Side-chain replacements in a minibinder against a cyanobacterial protein

The target was the beta-lactamase hydrolase-like protein phosphatase-like domain-containing protein from Cyanophyceae.

Target sequence, possibly a single domain: MDTVRQITNELAIAGQLTLDELQQLAEGGYRSVVNLRLPNEPGFVNDEQQKVECLGLGYVNIPVSKNLNFDDMLLVIQQLNELPKPMLVHCDSGIRSSSIVLMQLAMSQGMGAEECIPESCKTRFAQSLICSVIELNSNPFADLSRALRNT

Starting binder sequence: NDKEEELRKEARRFFRNILEDLFQKYKKQLEELAKGSKKAEKAAKKLIKRRRKRMEKVIEKLTDEVMRILNQ

Computed backbone of the complex, before any changes:
């Protein structure tokens, strides 16, 4: 059973990858492997960069804490947007990687960048999630003004 | 199972940390805008409470989607 989950034609997520799974990414034409694990977290694989690069893949470690805040999340997403695709983003369990890529997709829809989102991302789950995140980002001034007019 | 439930708790905590920051910014800005008016302060308190409830629903939606991705 592979831990790799393909989200779009250009984005996949996983937990910690084995050497066999890294080899499968290379054979599958992937160009970038992004490791979100902290270098000091238990089980960090110190020789992963060497193995990934020996397979001809690009490697970057973008450490993501389990206590990531919203502004730091935006910086991570910005870095992910600049890396060659197809791209695999991984962590330990798959929670950080799947969460970050999900937010990346939700935010690209809200920015109107349709070329950056393949047709497979126009699925039911992508649309529902985008609407939910947009509602949390509403302007407090507009909200207060409307509330006062309705009273 | 126990492993799936622990992954769900992990996802929920991760999204809560991210969205709590966004919520606190909203709360702070709204409180500043409402300062000096008891009517505005009352409206702001209702808005803040509603935003918290909405945030909890969004956290559950995001968590559900992460679990669906990991279980595919």
């Amino acid at each position: 059973m592979d831990t790799v989950r393909q989200i779009t034609n250009e984005l996949a997520i996983a937990g910690q990858l084995t050497l066999d799974e890294l080899q499968q990414l290379a054979e599958g034409g992937y160009r970038s492997v992004v490791n979100l694990r902290l270098p000091n977290e238990p089980g960090f694989v110190n020789d992963e960069q060497q193995k990934v690069e020996c397979l001809g893949l690009g490697y970057v470690n973008i450490p993501v804490s389990k206590n990531l805040n919203f502004d730091d999340m935006l910086l991570v997403i910005q870095q992910l947007n600049e890396l060659p695709k197809p791209m695999l983003v991984h962590c330990d369990s798959g929670i950080r990687s799947s969460s970050i890529v999900l937010m990346q997709l939700a935010m690209s829809q809200g920015m109107g960048a349709e070329e950056c989102i393949p047709e497979s991302c126009k699925t039911r789950f992508a649309q529902s999630l985008i609407c939910s995140v947009i509602e949390l980002n509403s302007n407090p001034f507009a909200d207060l003004s409307r509330a006062l007019r309705n009273t | 199972n126990d492993k799936e439930e622990e992954l769900r708790k992990e996802a929920r905590r991760f999204f809560r940390n991210i969205l709590e920051d966004l919520f606190q910014k909203y709360k702070k800005q709204l409180e500043e805008l409402a300062k000096g008016s008891k009517k505005a302060e009352k409206a702001a308190k209702k808005l803040i409470k509603r935003r918290r409830k909405r945030m909890e629903k969004v956290i559950e939606k995001l968590t559900d989607e992460v679990m669906r991705i990991l279980n595919q």

However plausible, the structures and binding effects described here were all computed, not measured.

The first mutant was K25E+R51M+M55Q. In the starting design, which served as the baseline, K25 formed a salt bridge with target D71. R51 formed another with target D143 and hydrogen-bonded to target L136 and S138, while M55 touched L136. Introducing the replacements left predicted binding essentially intact. Both bridges vanished and M51 only grazed the target, though Q55 still met L136, suggesting that these charge pairs added little. The baseline stayed.

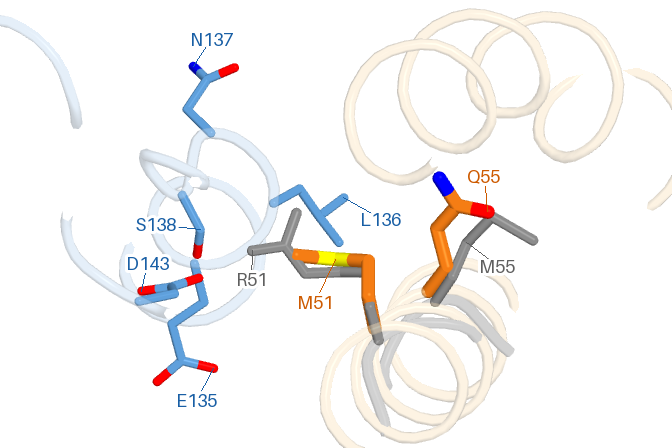
R51M and M55Q near target L136, S138 and D143, with old side chains gray, new ones orange and target residues blue. Only one of the repeated predictions is pictured each time, with dashes for its possible hydrogen bonds; a bond that most other predictions lack is treated as absent in the text.

In F14I+L22Q+L33Y, the original F14 lay among target V64, K66, L68, R96, S99 and I100. L22 touched target F70 and L136, and L33 touched target P140 and F141. Once these were replaced, the modelled interaction persisted much as before, and the baseline stayed. I14 reached target K66, I95 and R96, Q22 kept F70, and Y33 kept both partners. A new salt bridge from binder E10 to target K66 may have offset lost packing.

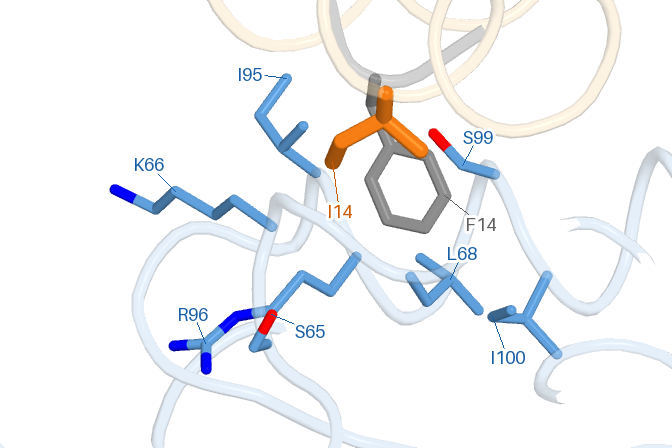
F14I near target K66, L68, I95 and R96.

I18W+Q72L changed I18, which rested against target L68, F70 and M73, and Q72, which touched target R5. Predicted affinity decreased sharply, and the mutant was dropped. W18 met target F70, M73 and M103 and made backbone hydrogen bonds to L68 and F70. L72 had no stable partner, and binder L70 lost its backbone hydrogen bond to R5. The indole may have been too bulky, or the loosened C-terminus may have been costly.

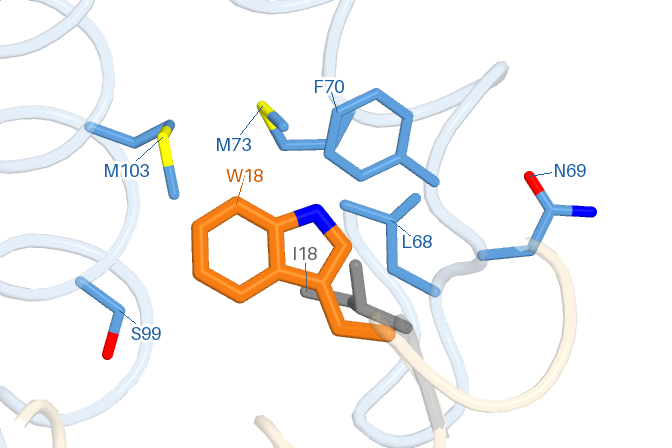
I18W near target L68, F70, M73 and M103.

Next came Y26H+L62P. Y26 lay against target P140 and hydrogen-bonded to target D143, while L62 contacted target M103 and L129. The computed verdict was a roughly equivalent binder, so the baseline stayed. H26 bonded to D143 and the target L136 backbone, and P62 touched target F125 and L129. Proline usually disrupts helices, and the contacts did not explain its tolerance here.

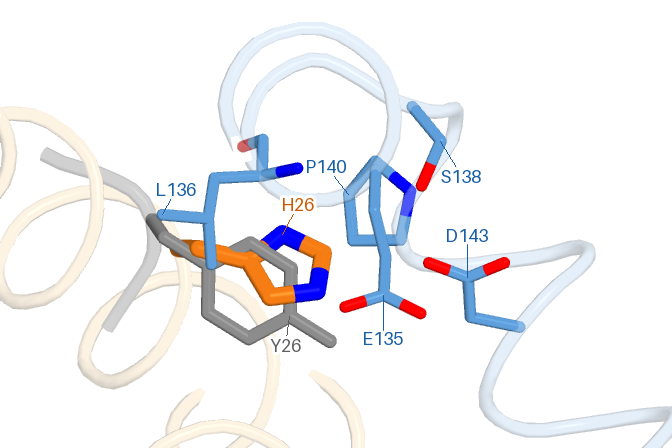
Y26H near target L136, P140 and D143.

F14Y+E65V+V66S altered F14 in its broad pocket, E65 on target L102 and F125, and V66 on target S98 and S99. The predicted change in binding was a large decrease, and none was kept. Y14 lost target K66 and I100, V65 added target L129, and S66 hardly reached the surface. Several hydrogen bonds elsewhere also disappeared. Burying a hydroxyl at position 14 or losing valine's packing at 66 could have been responsible.

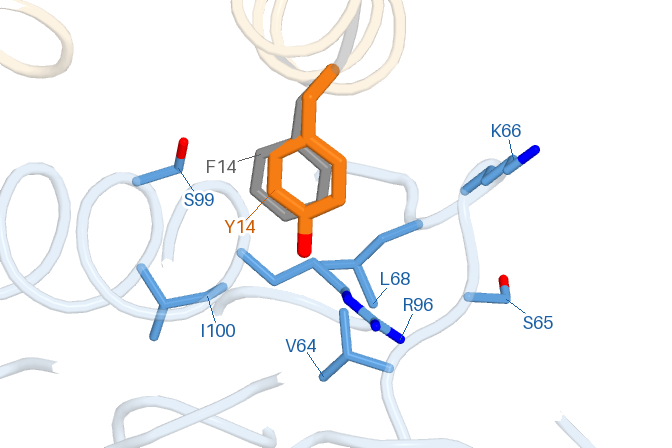
F14Y near target V64, L68, R96 and I100.

Y26F+E65L removed the hydroxyl that bonded to target D143 and the charge beside target L102 and F125. The modelled interaction was largely undisturbed, and the baseline stayed. F26 still covered target P140, and L65 kept both neighbours. Packing therefore seemed more relevant at these positions than the polar groups.

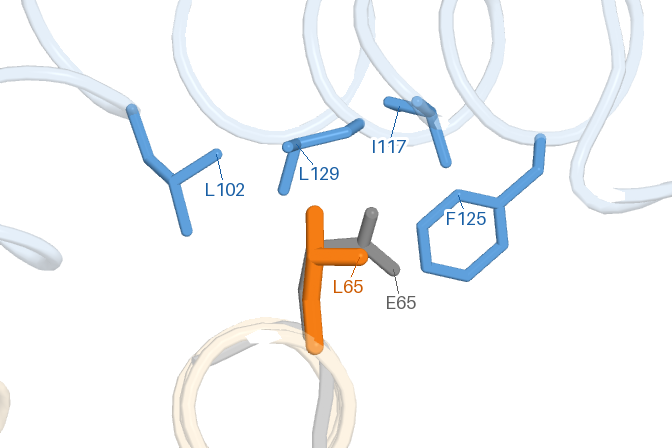
E65L near target L102, F125 and L129.

In F15L+R54L, the outgoing F15 touched target S99 and M103, and R54 touched target L136. Introducing the leucines raised predicted binding, and this mutant became the baseline. L15 kept only S99, while L54 lay against target E135 and L136. Binder N17 shifted its hydrogen bonds to the backbone of target N67 and L68. Leucine may have covered the nonpolar L136 better than arginine, but neither replacement was tested alone.

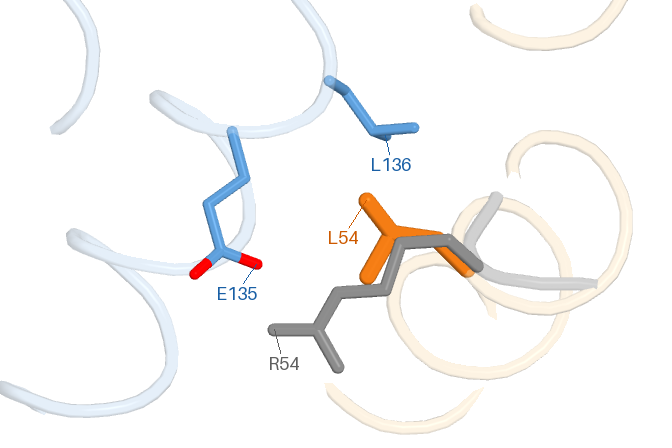
R54L near target E135 and L136.

I18V+L47R changed I18, on target L68, F70 and M73, and L47, on target D143, L144 and A147. Predicted affinity was approximately maintained, and the baseline stayed. V18 preserved its partners, whereas R47 packed only against A147 and approached the like-charged target R146. Position 18 apparently accepted a slightly smaller aliphatic group, and position 47 seemed permissive.

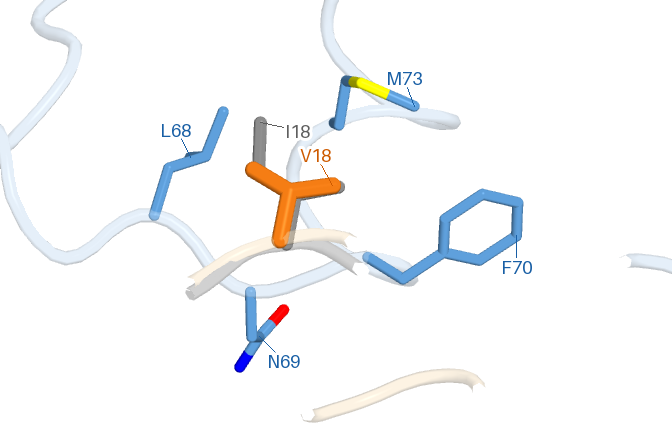
I18V near target L68, F70 and M73.

Y26N+V66Y replaced the ring on target P140 and D143 and the valine on target S98 and S99. With both in place, the modelled interaction weakened, and neither was kept. N26 retained only P140. Y66 shifted to target G94, I95 and S98, and binder A11 lost contact with I95. The large ring may have crowded the neighbouring binder helix, although shrinking residue 26 could also have contributed.

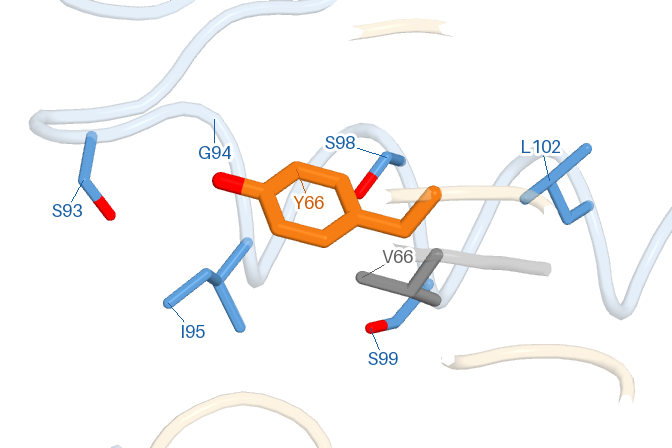
V66Y near target G94, I95, S98 and S99.

Before L22R+L30A, L22 spanned target F70 and L136, and L30 spanned target P140 and L144. The mutant's computed affinity held about level, leaving the baseline in place. R22 kept F70, and A30 only brushed its former partners. Neither leucine appeared essential, perhaps because arginine's long stem could still pack and other residues covered P140.

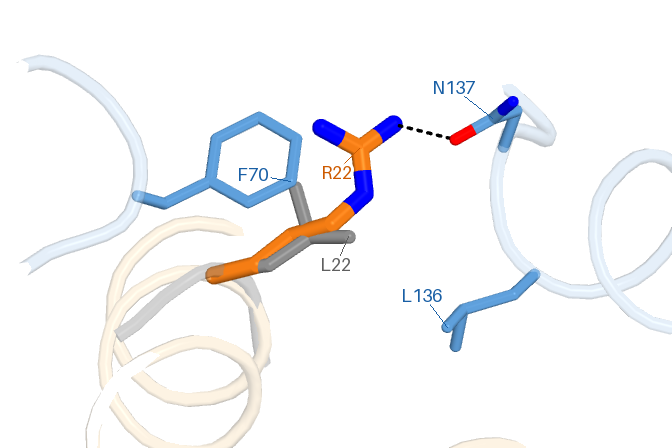
L22R near target F70, L136 and N137.

D21Y+Y26F changed D21, which touched target N69 and bonded to the target F70 backbone, and Y26, on target P140 and D143. The prediction was a comparable binder, so the baseline stayed. Y21 lay along target N69, F70 and D71 and hydrogen-bonded to D71, while F26 kept only P140. Since Y26F had been tolerated before, the added contacts at 21 were probably worth little.

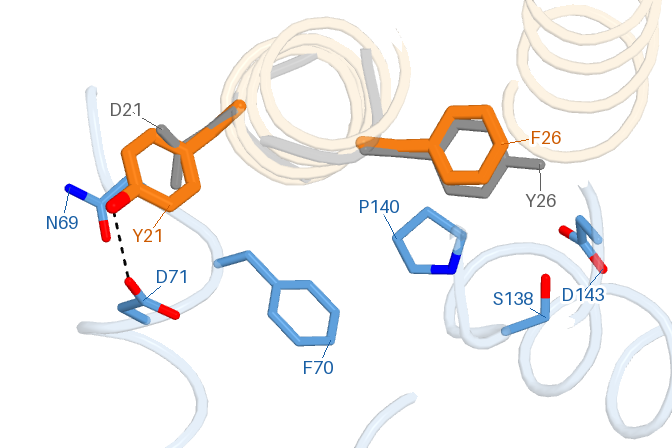
D21Y and Y26F near target F70, D71, P140 and D143.

In K61L+Q72Y, the original K61 touched target F125 and L129 and bonded to target S128, while Q72 held target R5 through packing and a backbone hydrogen bond. Predicted binding showed no real change, and the baseline stayed. L61 kept only L129 and Y72 found no lasting contact, but binder N71 moved against R5, possibly compensating.

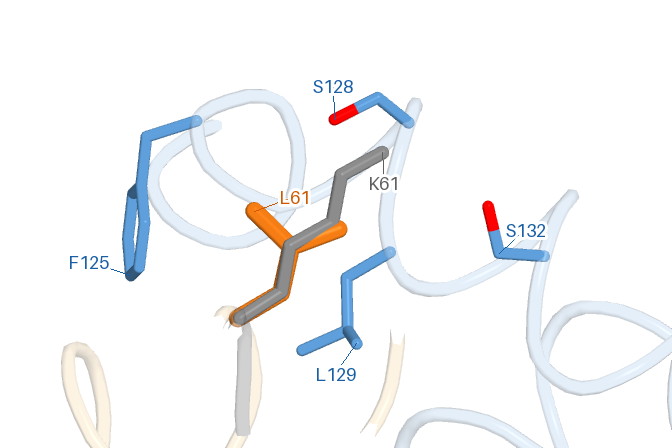
K61L near target F125, S128 and L129.

L15F+M55F+I69E involved L15 on target S99, M55 at the edge of target L136, and I69 among target R5, I7, I13 and L102. The replacements undermined the modelled interaction and were discarded. F15 still touched S99 and F55 packed against L136, but E69 kept only I7 and lost the backbone hydrogen bond to R5. A carboxylate in a largely hydrophobic site was a likely cause, though restoring F15 may also have mattered.

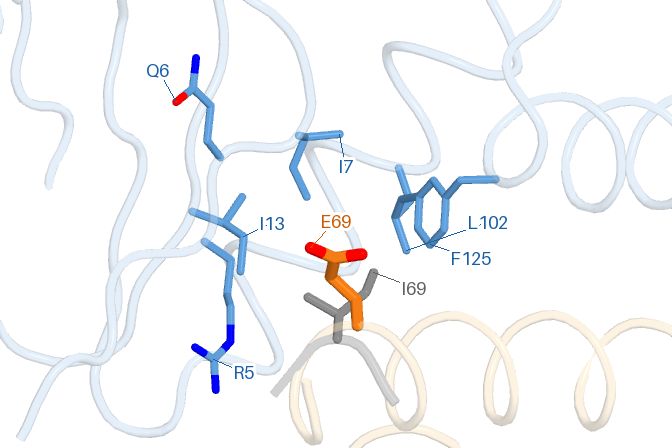
I69E near target R5, I7, I13 and L102.

L22Q+R51K+V58T changed three neighbours of target L136. L22 also touched target F70, and V58 target S132. R51 bonded to target S138 and the backbone of target E135 and L136, and formed the salt bridge with D143. Introducing the set raised predicted binding, making it the baseline. Q22 traded L136 for a hydrogen bond to target N137, K51 kept the hydrogen bonds without the bridge, and T58 added target V133. These polar groups may have suited the partly polar surface, but none could be credited alone.

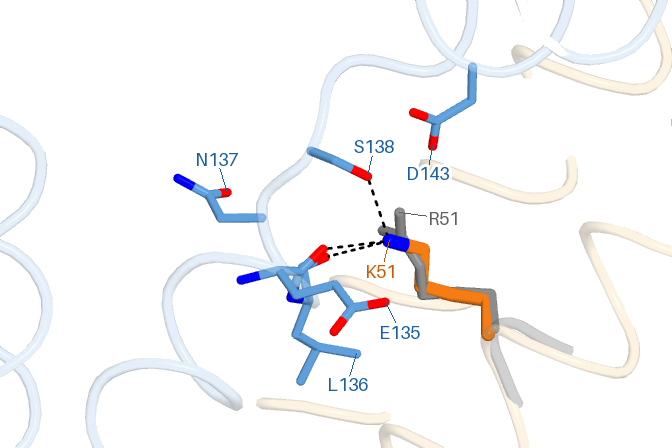
R51K near target E135, L136, S138 and D143.

L54A+V66L changed L54, on target E135 and L136, and V66, on target S98 and S99. Once both were introduced, the computed interaction weakened, and the baseline stayed. A54 made no stable contact. L66 touched target I95, S98 and F125, and both it and binder L15 lost S99. Too little side chain at 54, an unsuitable shape at 66, or both could have explained this.

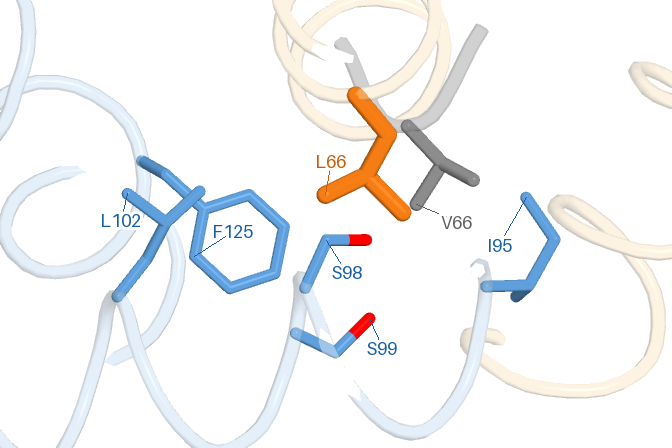
V66L near target I95, S98, S99 and F125.

In E10D+L54W, the original E10 rested on target I95, and L54 on target E135 and L136. Predicted affinity decreased, and the mutant was dropped. D10 scarcely reached I95, while W54 touched target S132 and E135 but left L136. Binder K51 also lost its bond to the L136 backbone. Poorer coverage of either hydrophobic target residue was a plausible cause.

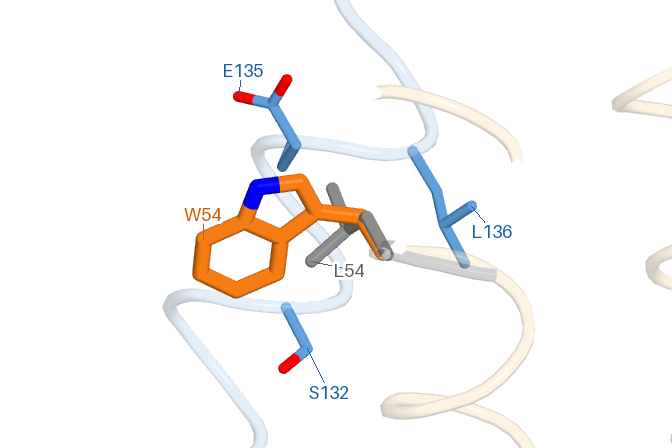
L54W near target S132, E135 and L136.

L30I+V66I changed L30, on target P140 and L144, and V66, on target S98 and S99. The computed verdict was a similar binder, so the baseline stayed. Both isoleucines preserved those contacts. Isoleucine shares valine's beta branching, which may explain why it was tolerated at 66 when mutants carrying serine, tyrosine or leucine fared worse.

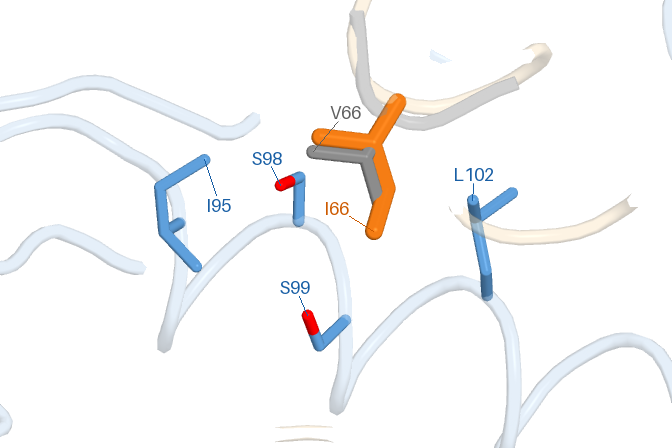
V66I near target S98, S99 and L102.

The best design overall carried F15L+L22Q+R51K+R54L+T58 in place of V58. It was predicted to bind far better than the starting design, with a confidently modelled interface.

Final binder sequence: NDKEEELRKEARRFLRNILEDQFQKYKKQLEELAKGSKKAEKAAKKLIKRKRKLMEKTIEKLTDEVMRILNQ

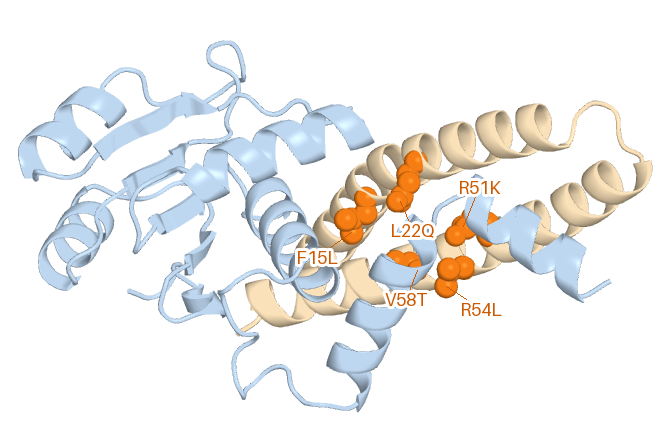
The final complex, with the target pale blue, the binder pale orange and side chains that differ from the start as orange spheres.

The predictions favored two helices with well-fitted nonpolar side chains. On the first, F14 and I18 covered the target loop around L68, although isoleucine at 14 and valine at 18 were tolerated. On the second, the preferred pattern was leucine at 54 against target E135 and L136, valine or isoleucine at 66 against target S98 and S99, and isoleucine at 69 against target I7 and I13. L15 was favored together with L54, as was the polar set Q22, K51 and T58 around target L136. The salt bridges from binder positions 25 and 51 appeared dispensable, and position 26 accepted several rings.

The predictions argued against tryptophan at 18, tyrosine at 14, a negative charge at 69, very small or very large residues at 54, and serine, leucine or tyrosine at 66. Each came with other replacements, so these individual preferences remained inferences.